# Minibinder design against a gammaproteobacterial DUF2796 domain-containing protein

Target sequence: MRIAPYLFSAVCGFAVMPITNAHEESHGHKHHEHHEHHQHEGHRHHGAHVHGMATLDLVMDGQELMLHLQSPLMNFLGFEHQPETEQQKAIYHDMLQQLEMLDVLLTVEGSTCKAESIEIDEPFDSQGQAGHADLDVSYFVRCEQPDNITGLKINLFDVYNRLETLQVQMVLPTGQQQLELNPQRTTIRIN

Starting binder sequence: MEERITLIIKDKETDEFKPYRDISIEEAIEKVKKYDHKGVFLKKNGEPFLFKKSKEDWLKELKQ

The two are predicted to dock like this:
Amino acid sequence: MRIAPYLFSAVCGFAVMPITNAHEESHGHKHHEHHEHHQHEGHRHHGAHVHGMATLDLVMDGQELMLHLQSPLMNFLGFEHQPETEQQKAIYHDMLQQLEMLDVLLTVEGSTCKAESIEIDEPFDSQGQAGHADLDVSYFVRCEQPDNITGLKINLFDVYNRLETLQVQMVLPTGQQQLELNPQRTTIRIN
Amino acid sequence: MEERITLIIKDKETDEFKPYRDISIEEAIEKVKKYDHKGVFLKKNGEPFLFKKSKEDWLKELKQ
Repeated sequence: MRIAPYLFSAVCGFAVMPITNAHEESHGHKHHEHHEHHQHEGHRHHGAHVHGMATLDLVMDGQELMLHLQSPLMNFLGFEHQPETEQQKAIYHDMLQQLEMLDVLLTVEGSTCKAESIEIDEPFDSQGQAGHADLDVSYFVRCEQPDNITGLKINLFDVYNRLETLQVQMVLPTGQQQLELNPQRTTIRIN
Repeated sequence: MEERITLIIKDKETDEFKPYRDISIEEAIEKVKKYDHKGVFLKKNGEPFLFKKSKEDWLKELKQ
């Protein structure tokens, strides 16, 4: 015994509405146009939350090497909310342990260096809420022979495969430099 | 001797560091108040002190 159900397609309402294009010419305030600021980063770069991208600020002064790592949590955890499952909690705790090791961040070439302190800012408040879900880590490092430093090898890409680029800004005794690192270019040369 | 401050401010708009070496504590307070910044590195009498994220935290430390 077979029943053949029929689908009834009622067809067609056409609300084909022509949309009048409203052209807004907004040329307000252009007339004192000294746009001398050619920031490639505009305001959207100050938003700083780009998956796959992190920043590393590096300051060398005397025997002190100071670093600040900032990143979306996605690059390190694969998620950006407070850990909910036991697996997520384990991933988070493992990240905290790894980032407390200077060798996970970098290797200094030419000098023995020791982290005097490593400070990881809590990305979640005491109630477990994250405002921006960003990672911030500060490293205070003392080097025995700072004048012998020839390079810094970044090791993060070997540990965190979601990290694609690292924007590095350096303050050296000789001046400031910027560069971009990635898994194929992991060494900063110090001349 | 008097306290000698090396202050390194990261400008919030340009992401450039502005170093001020061997300045007085009063001068350091002025620089921290003046600039809109993301971070502050301080050395006090040649010893590293802190990387702070907020202007308020830095002013508190400098005014002690």

All structures and binding effects described here are computed predictions, not measurements.

## Variant 1

Substituting K10→T, D15→N, E16→K and L50→F in the starting binder is predicted to be neutral, and the parent sequence is kept. The binder adopts a different pose. In its first strand, K10 had formed a salt bridge with target D57, whereas T10 lies against target M66. In the second, D15's backbone hydrogen bond to target Q169 gives way to contact between N15 and target E119. K16 only grazes target F140, and F50 has no stable partner.

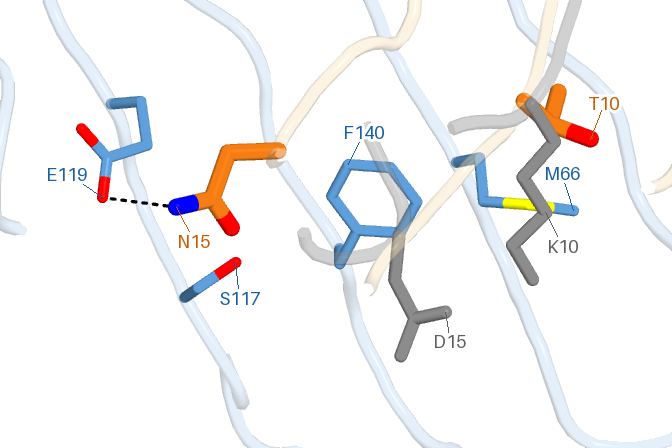
D15→N and K10→T near target M66, E119 and F140, with the old binder superposed on the new pose, old side chains in gray, new ones in orange and target residues in blue. In every panel, a dashed line is a polar contact in that particular model; a bond that most other predictions lack is treated as absent in the text.

## Variant 2

The pair F17→W and P48→L underperforms in silico and cannot be placed reliably on the target. In the parent sequence, second-strand F17 rests against target D57, Q169 and V171 and makes a backbone hydrogen bond to target Q176, while fourth-strand P48 meets target E64. Tryptophan may be too bulky at 17, but either substitution could be responsible.

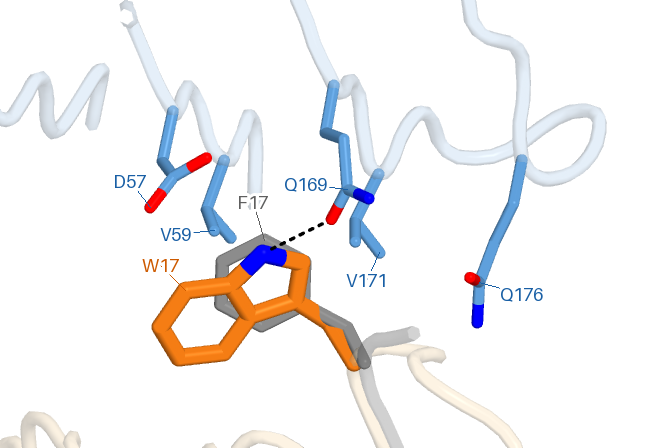
F17→W beside target D57, V59, Q169, V171 and Q176.

## Variant 3

T14→N with R21→N is predicted to be deleterious, leaving the binding mode uncertain. Binder T14 is a loop residue without a lasting target contact, whereas R21, in the second strand, forms a salt bridge with target D61. The shorter, uncharged asparagine cannot reproduce that pairing, although its effect is not isolated.

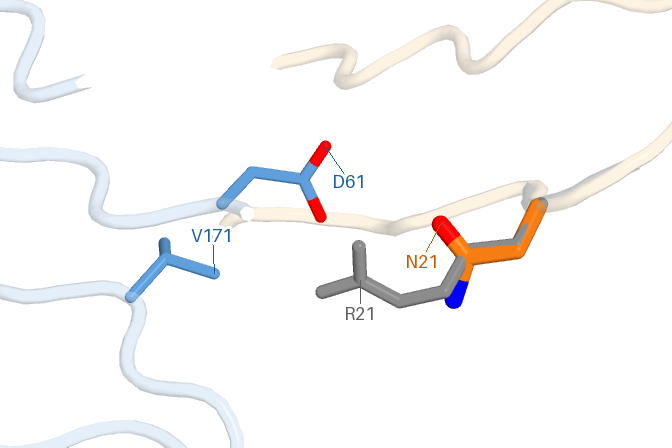
R21→N near target D61 and V171, with the variant superposed on the earlier pose.

## Variant 4

Two fourth-strand substitutions, E47→G and L50→F, are together neutral in silico and are not adopted. Binder position 47 stays out of the interface, and F50 brushes target F140 just as leucine did. Binder F41 adds a contact with target D57, without evident benefit.

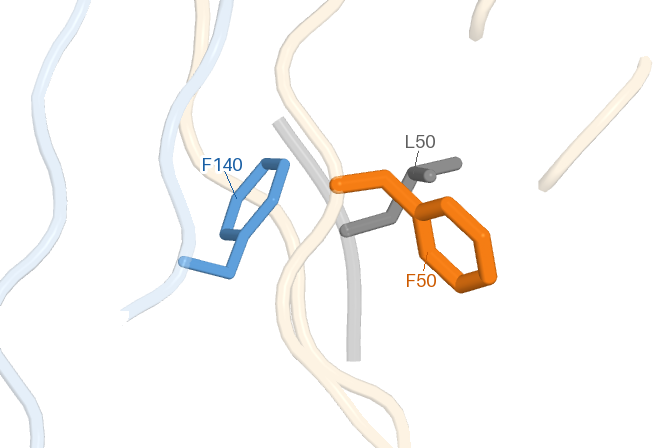
L50→F next to target F140.

## Variant 5

With F41→L and K53→T, the binder underperforms the parent sequence in silico and has no dependable pose. Third-strand F41 had covered target V59 and M66, and loop residue K53 had formed a salt bridge with target D136. Either the smaller hydrophobic side chain or the missing charge could explain the decline.

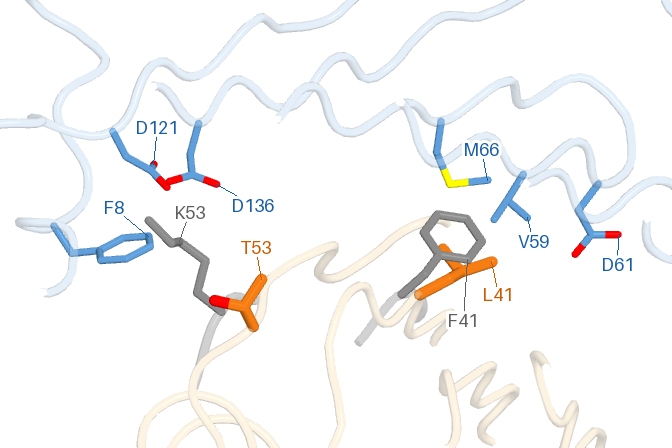
F41→L and K53→T, with target residues including V59, M66 and D136.

## Variant 6

The combination R21→Y, D36→K, E47→K and F49→Y is predicted to be beneficial and becomes the parent sequence. Binder Y21 gives up the salt bridge with target D61, which is therefore dispensable here, and only skims target V171. Y49 lightly touches target M66, and neither new lysine makes a persistent contact. These contacts do not explain the gain, though a more positive binder may suit this acidic target face.

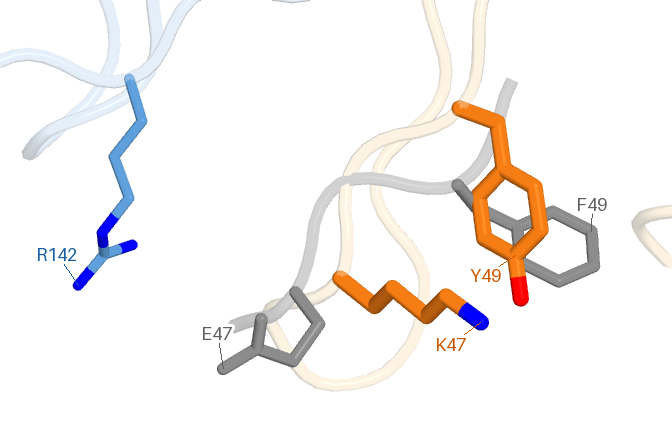
F49→Y and E47→K, shown with target R142.

## Variant 7

Introducing F17→P, P19→F, F41→W and L50→V is predicted to be strongly deleterious, and no reliable complex emerges. Binder P19 and L50 had only marginal contacts, but F17 and F41 both lay firmly against the target's strands. Proline lacks a backbone amide hydrogen and may disrupt the binder's second strand, while tryptophan may crowd target V59 and M66.

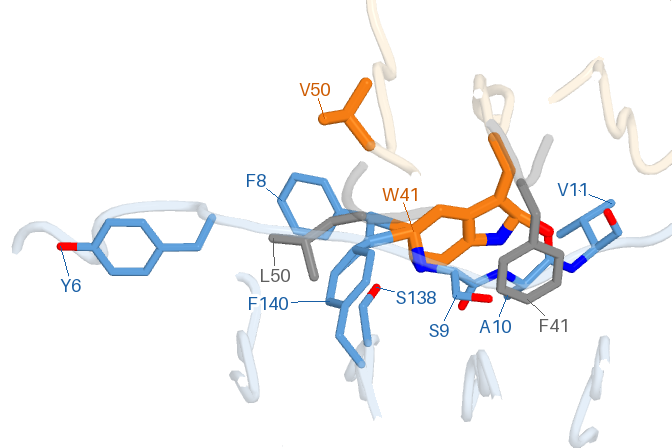
F41→W and L50→V, with target residues including S138 and F140.

## Variant 8

The set F17→I, P48→F, L50→Y and K53→G underperforms in silico and is discarded. In a shifted pose, binder I17 preserves all of phenylalanine's contacts, F48 spreads over target E64, M66 and F140, and Y50 hydrogen-bonds to target H68. However, G53 cannot form the salt bridge with target D136, and binder F51 leaves target H68. These losses may outweigh the new contacts, but no single substitution can be blamed.

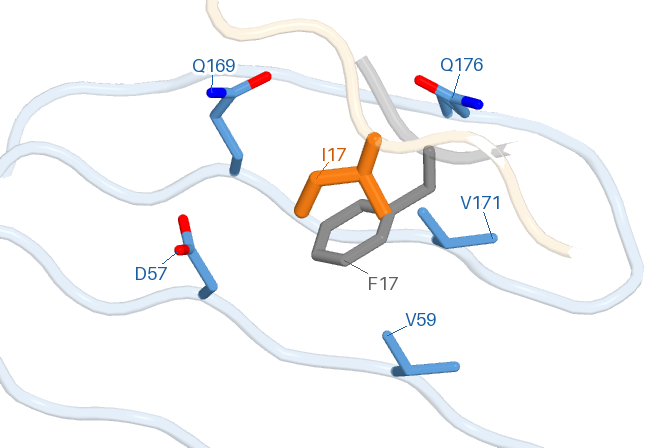
F17→I among target D57, V59, Q169, V171 and Q176.

## Variant 9

Pairing K43→F with L50→V is predicted to be deleterious. In the binder's third strand, F43 trades a salt bridge with target E64 for packing against target V59, D61, E64 and M66, while V50 settles against target F140. The added contact brings no advantage, possibly because a nonpolar ring covers two carboxylates without offering them a polar partner.

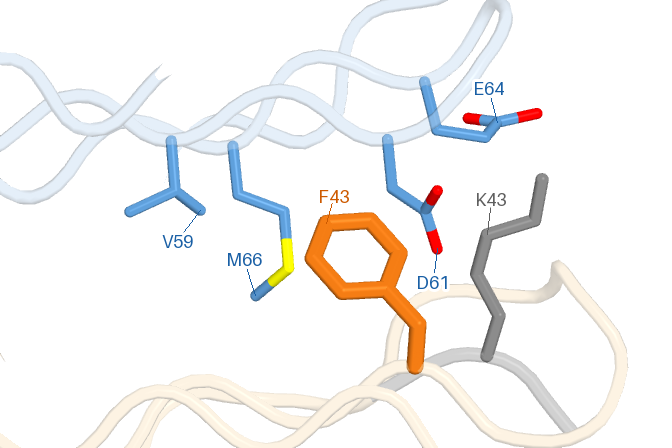
K43→F against target V59, D61, E64 and M66.

## Variant 10

The first-strand substitutions T6→F and K10→Y underperform by a wide margin in silico, and the pose becomes uncertain. Binder T6 had been in slight contact with target D61, and K10 had paired with target D57. Uncharged rings may suit these acidic neighbors poorly, although variant 1 tolerated the loss of K10 in another pose.

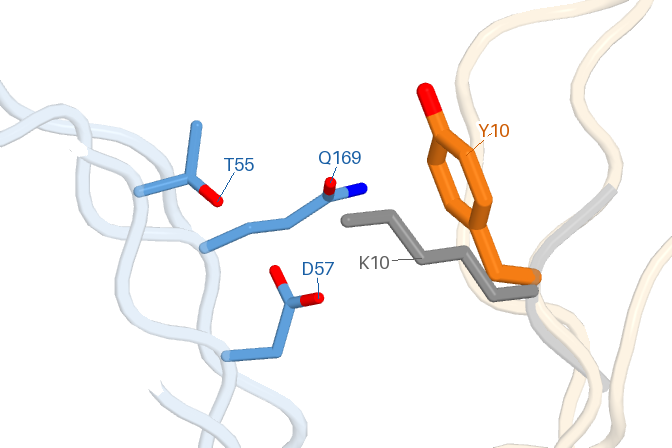
K10→Y near target T55, D57 and Q169, with the variant superposed on the earlier pose.

## Variant 11

F41→N together with L50→K is predicted to be highly deleterious, with no well-defined docking arrangement. Binder F41 had covered target V59 and M66, and L50 had grazed target F140. Polar or charged side chains are plausibly a poor match for this hydrophobic patch.

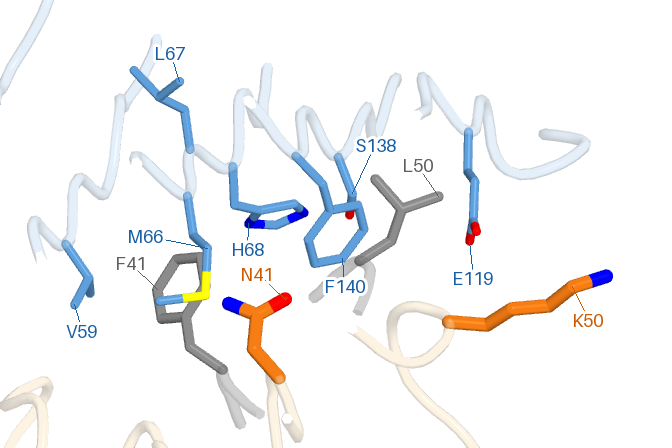
F41→N and L50→K, with target residues including V59, M66, H68 and F140.

## Variant 12

A variant carrying I8→P, F17→R, K43→R and K53→Y severely underperforms in silico and cannot be positioned with confidence. Proline replaces the binder's first-strand contact with target V59 and may distort that strand. R17 puts a charge where phenylalanine met target V171, and Y53 cannot form a salt bridge with target D136. R43, formerly a lysine paired with target E64, at least keeps its charge.

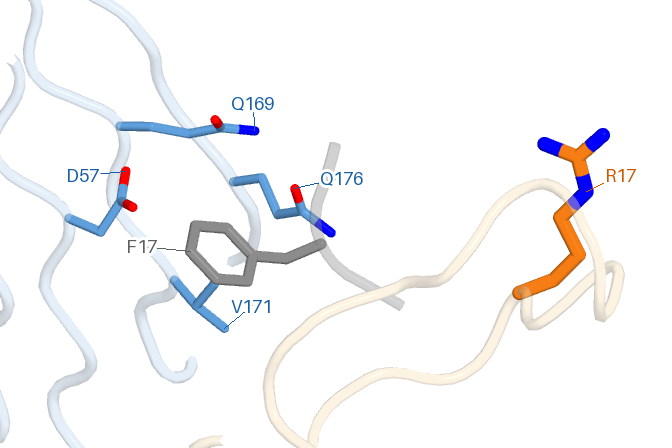
F17→R near target D57, Q169, V171 and Q176, with the variant superposed on the earlier pose.

## Variant 13

For K10→A with Y49→N, the predicted effect is strongly deleterious, and the pose is unresolved. Alanine removes the binder's salt bridge with target D57, which this pose may depend on. Binder Y49 had scarcely reached target M66, so any cost of asparagine might instead arise within the binder's own fold.

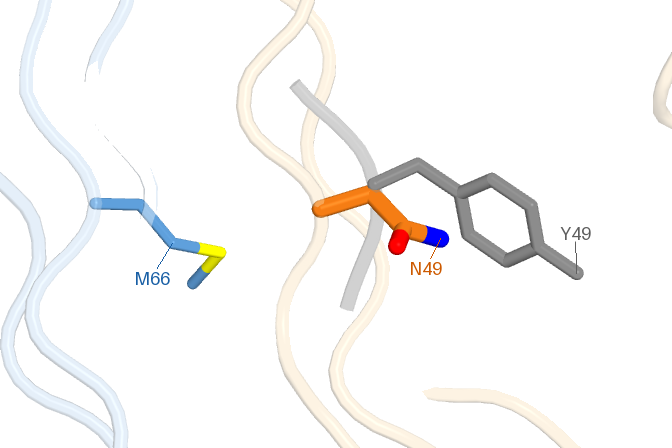
Y49→N near target M66, with the variant superposed on the earlier pose.

## Variant 14

With H37→Y and L50→Y, the binder greatly outperforms the parent sequence in silico and replaces it. Loop position 37 remains away from the target, but fourth-strand Y50 lies against target H68 and F140, where leucine only grazed the latter. Binder T6 gains a hydrogen bond to target D61, while F51 leaves target H68 and the salt bridges of binder K43 and K53 lapse. Aromatic packing by Y50 is a plausible contributor, but context matters: Y50 also appeared in the unsuccessful variant 8, and phenylalanine brought no gain in variants 1 and 4.

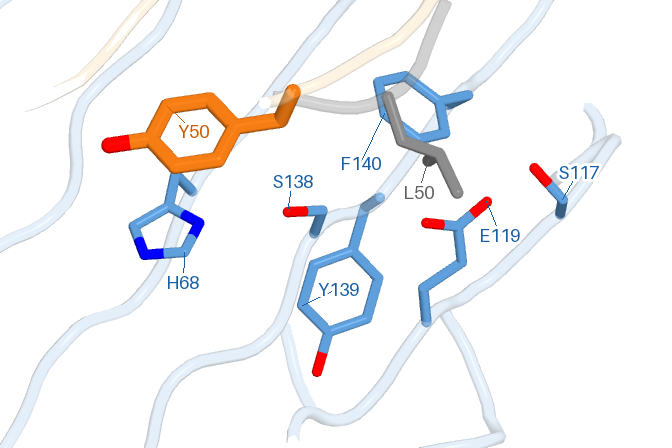
L50→Y, with target residues including H68, S138 and F140.

## Variant 15

Adding I8→Y and P48→W is predicted to be beneficial, and both are carried forward. Binder Y8 keeps isoleucine's contact with target V59 and adds a hydrogen bond to target D61. W48 extends proline's contacts with target M66 and F140 to target D61 and E64, hydrogen-bonding to E64. As the pose shifts, binder F41 reaches target F140, and a backbone bond from binder T14 to target Q178 replaces that from binder D15 to target Q169. Both new rings carry a hydrogen-bond donor, which likely suits a hydrophobic patch edged with carboxylates.

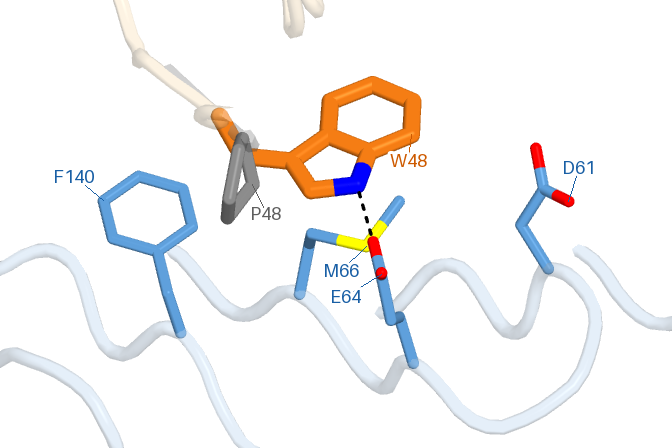
P48→W against target D61, E64, M66 and F140.

## Variant 16

The reversion Y8→I, combined with D15→G, is predicted to be markedly deleterious. Binder I8 still meets target V59 but cannot hydrogen-bond to target D61. The pose moves, and G15 forms a backbone bond to target Q169, while binder T14 and F41 lose target Q178 and F140, respectively. The result supports a role for Y8, although glycine may also loosen the second strand.

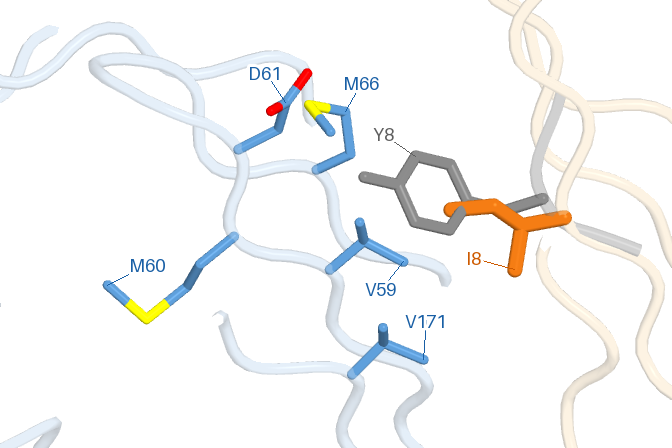
Y8→I beside target V59, M60, D61, M66 and V171.

## Variant 17

Together, T6→K, F17→V, K43→R and W48→L underperform heavily in silico and yield no trustworthy pose. Binder T6 had only brushed target D61, and R43 retains the charge that paired with target E64. Shrinking two aromatic residues seems the likelier cause: V17 offers less surface to target V171, and L48 lacks tryptophan's breadth and its hydrogen bond to target E64.

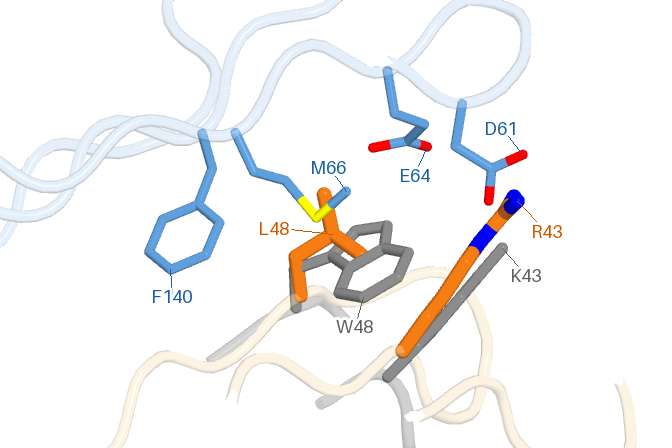
W48→L and K43→R near target D61, E64, M66 and F140.

## Variant 18

The substitutions K38→E and K63→L outperform the parent sequence in silico and are retained. Neither lysine had a stable target contact. Third-strand E38 now just reaches target loop residues H46 and G47, while L63, in the binder's second helix, stays clear. The pose shifts, restoring binder D15's backbone bond to target Q169 at the expense of binder T14's bond to target Q178. The contacts offer no clear reason for the gain.

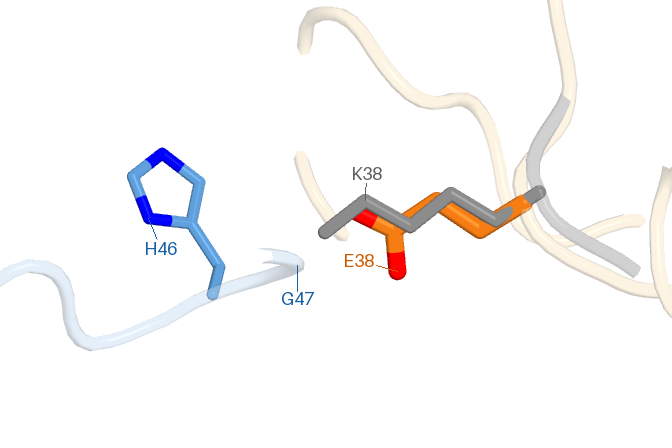
K38→E near target H46 and G47, with the old binder superposed on the new pose.

## Final design and target preferences

Variant 18 is the best design overall, far outperforming the starting binder in silico with a confidently predicted interface. It carries I8→Y, R21→Y, D36→K, H37→Y, K38→E, E47→K, P48→W, F49→Y, L50→Y and K63→L.

Final binder sequence: MEERITLYIKDKETDEFKPYYDISIEEAIEKVKKYKYEGVFLKKNGKWYYFKKSKEDWLKELLQ

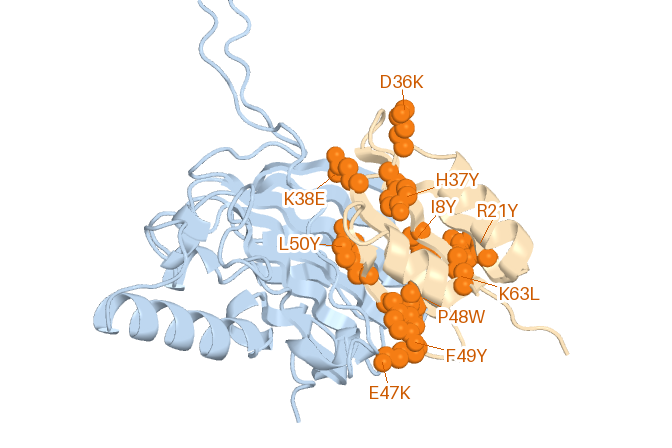
The final complex, with the target in pale blue, the binder in pale orange and side chains that differ from the start as orange spheres.

The predictions favor aromatic side chains across the target's exposed strands. Binder F41 covers target V59, M66, L67, H68 and F140, while binder F17 rests on target D57, Q169 and V171. Rings with polar groups appear to suit the margins: binder Y8 contacts target V59 and V171 and hydrogen-bonds to target D61, binder W48 spans target D61, E64, M66 and F140, and binder Y50 meets target H68.

Lysines at binder positions 10 and 52 complement target D57 and D136, and the backbones of binder D15 and F17 hydrogen-bond to target Q169 and Q176.

Although every substitution was tested alongside others, the predictions argue against replacing binder F17 or F41, shrinking Y8 or W48, introducing proline at strand positions 8 or 17, and covering target carboxylates with purely nonpolar rings. Removing K10 is tolerated only in a variant with a different pose, and additional contact alone does not ensure a better prediction.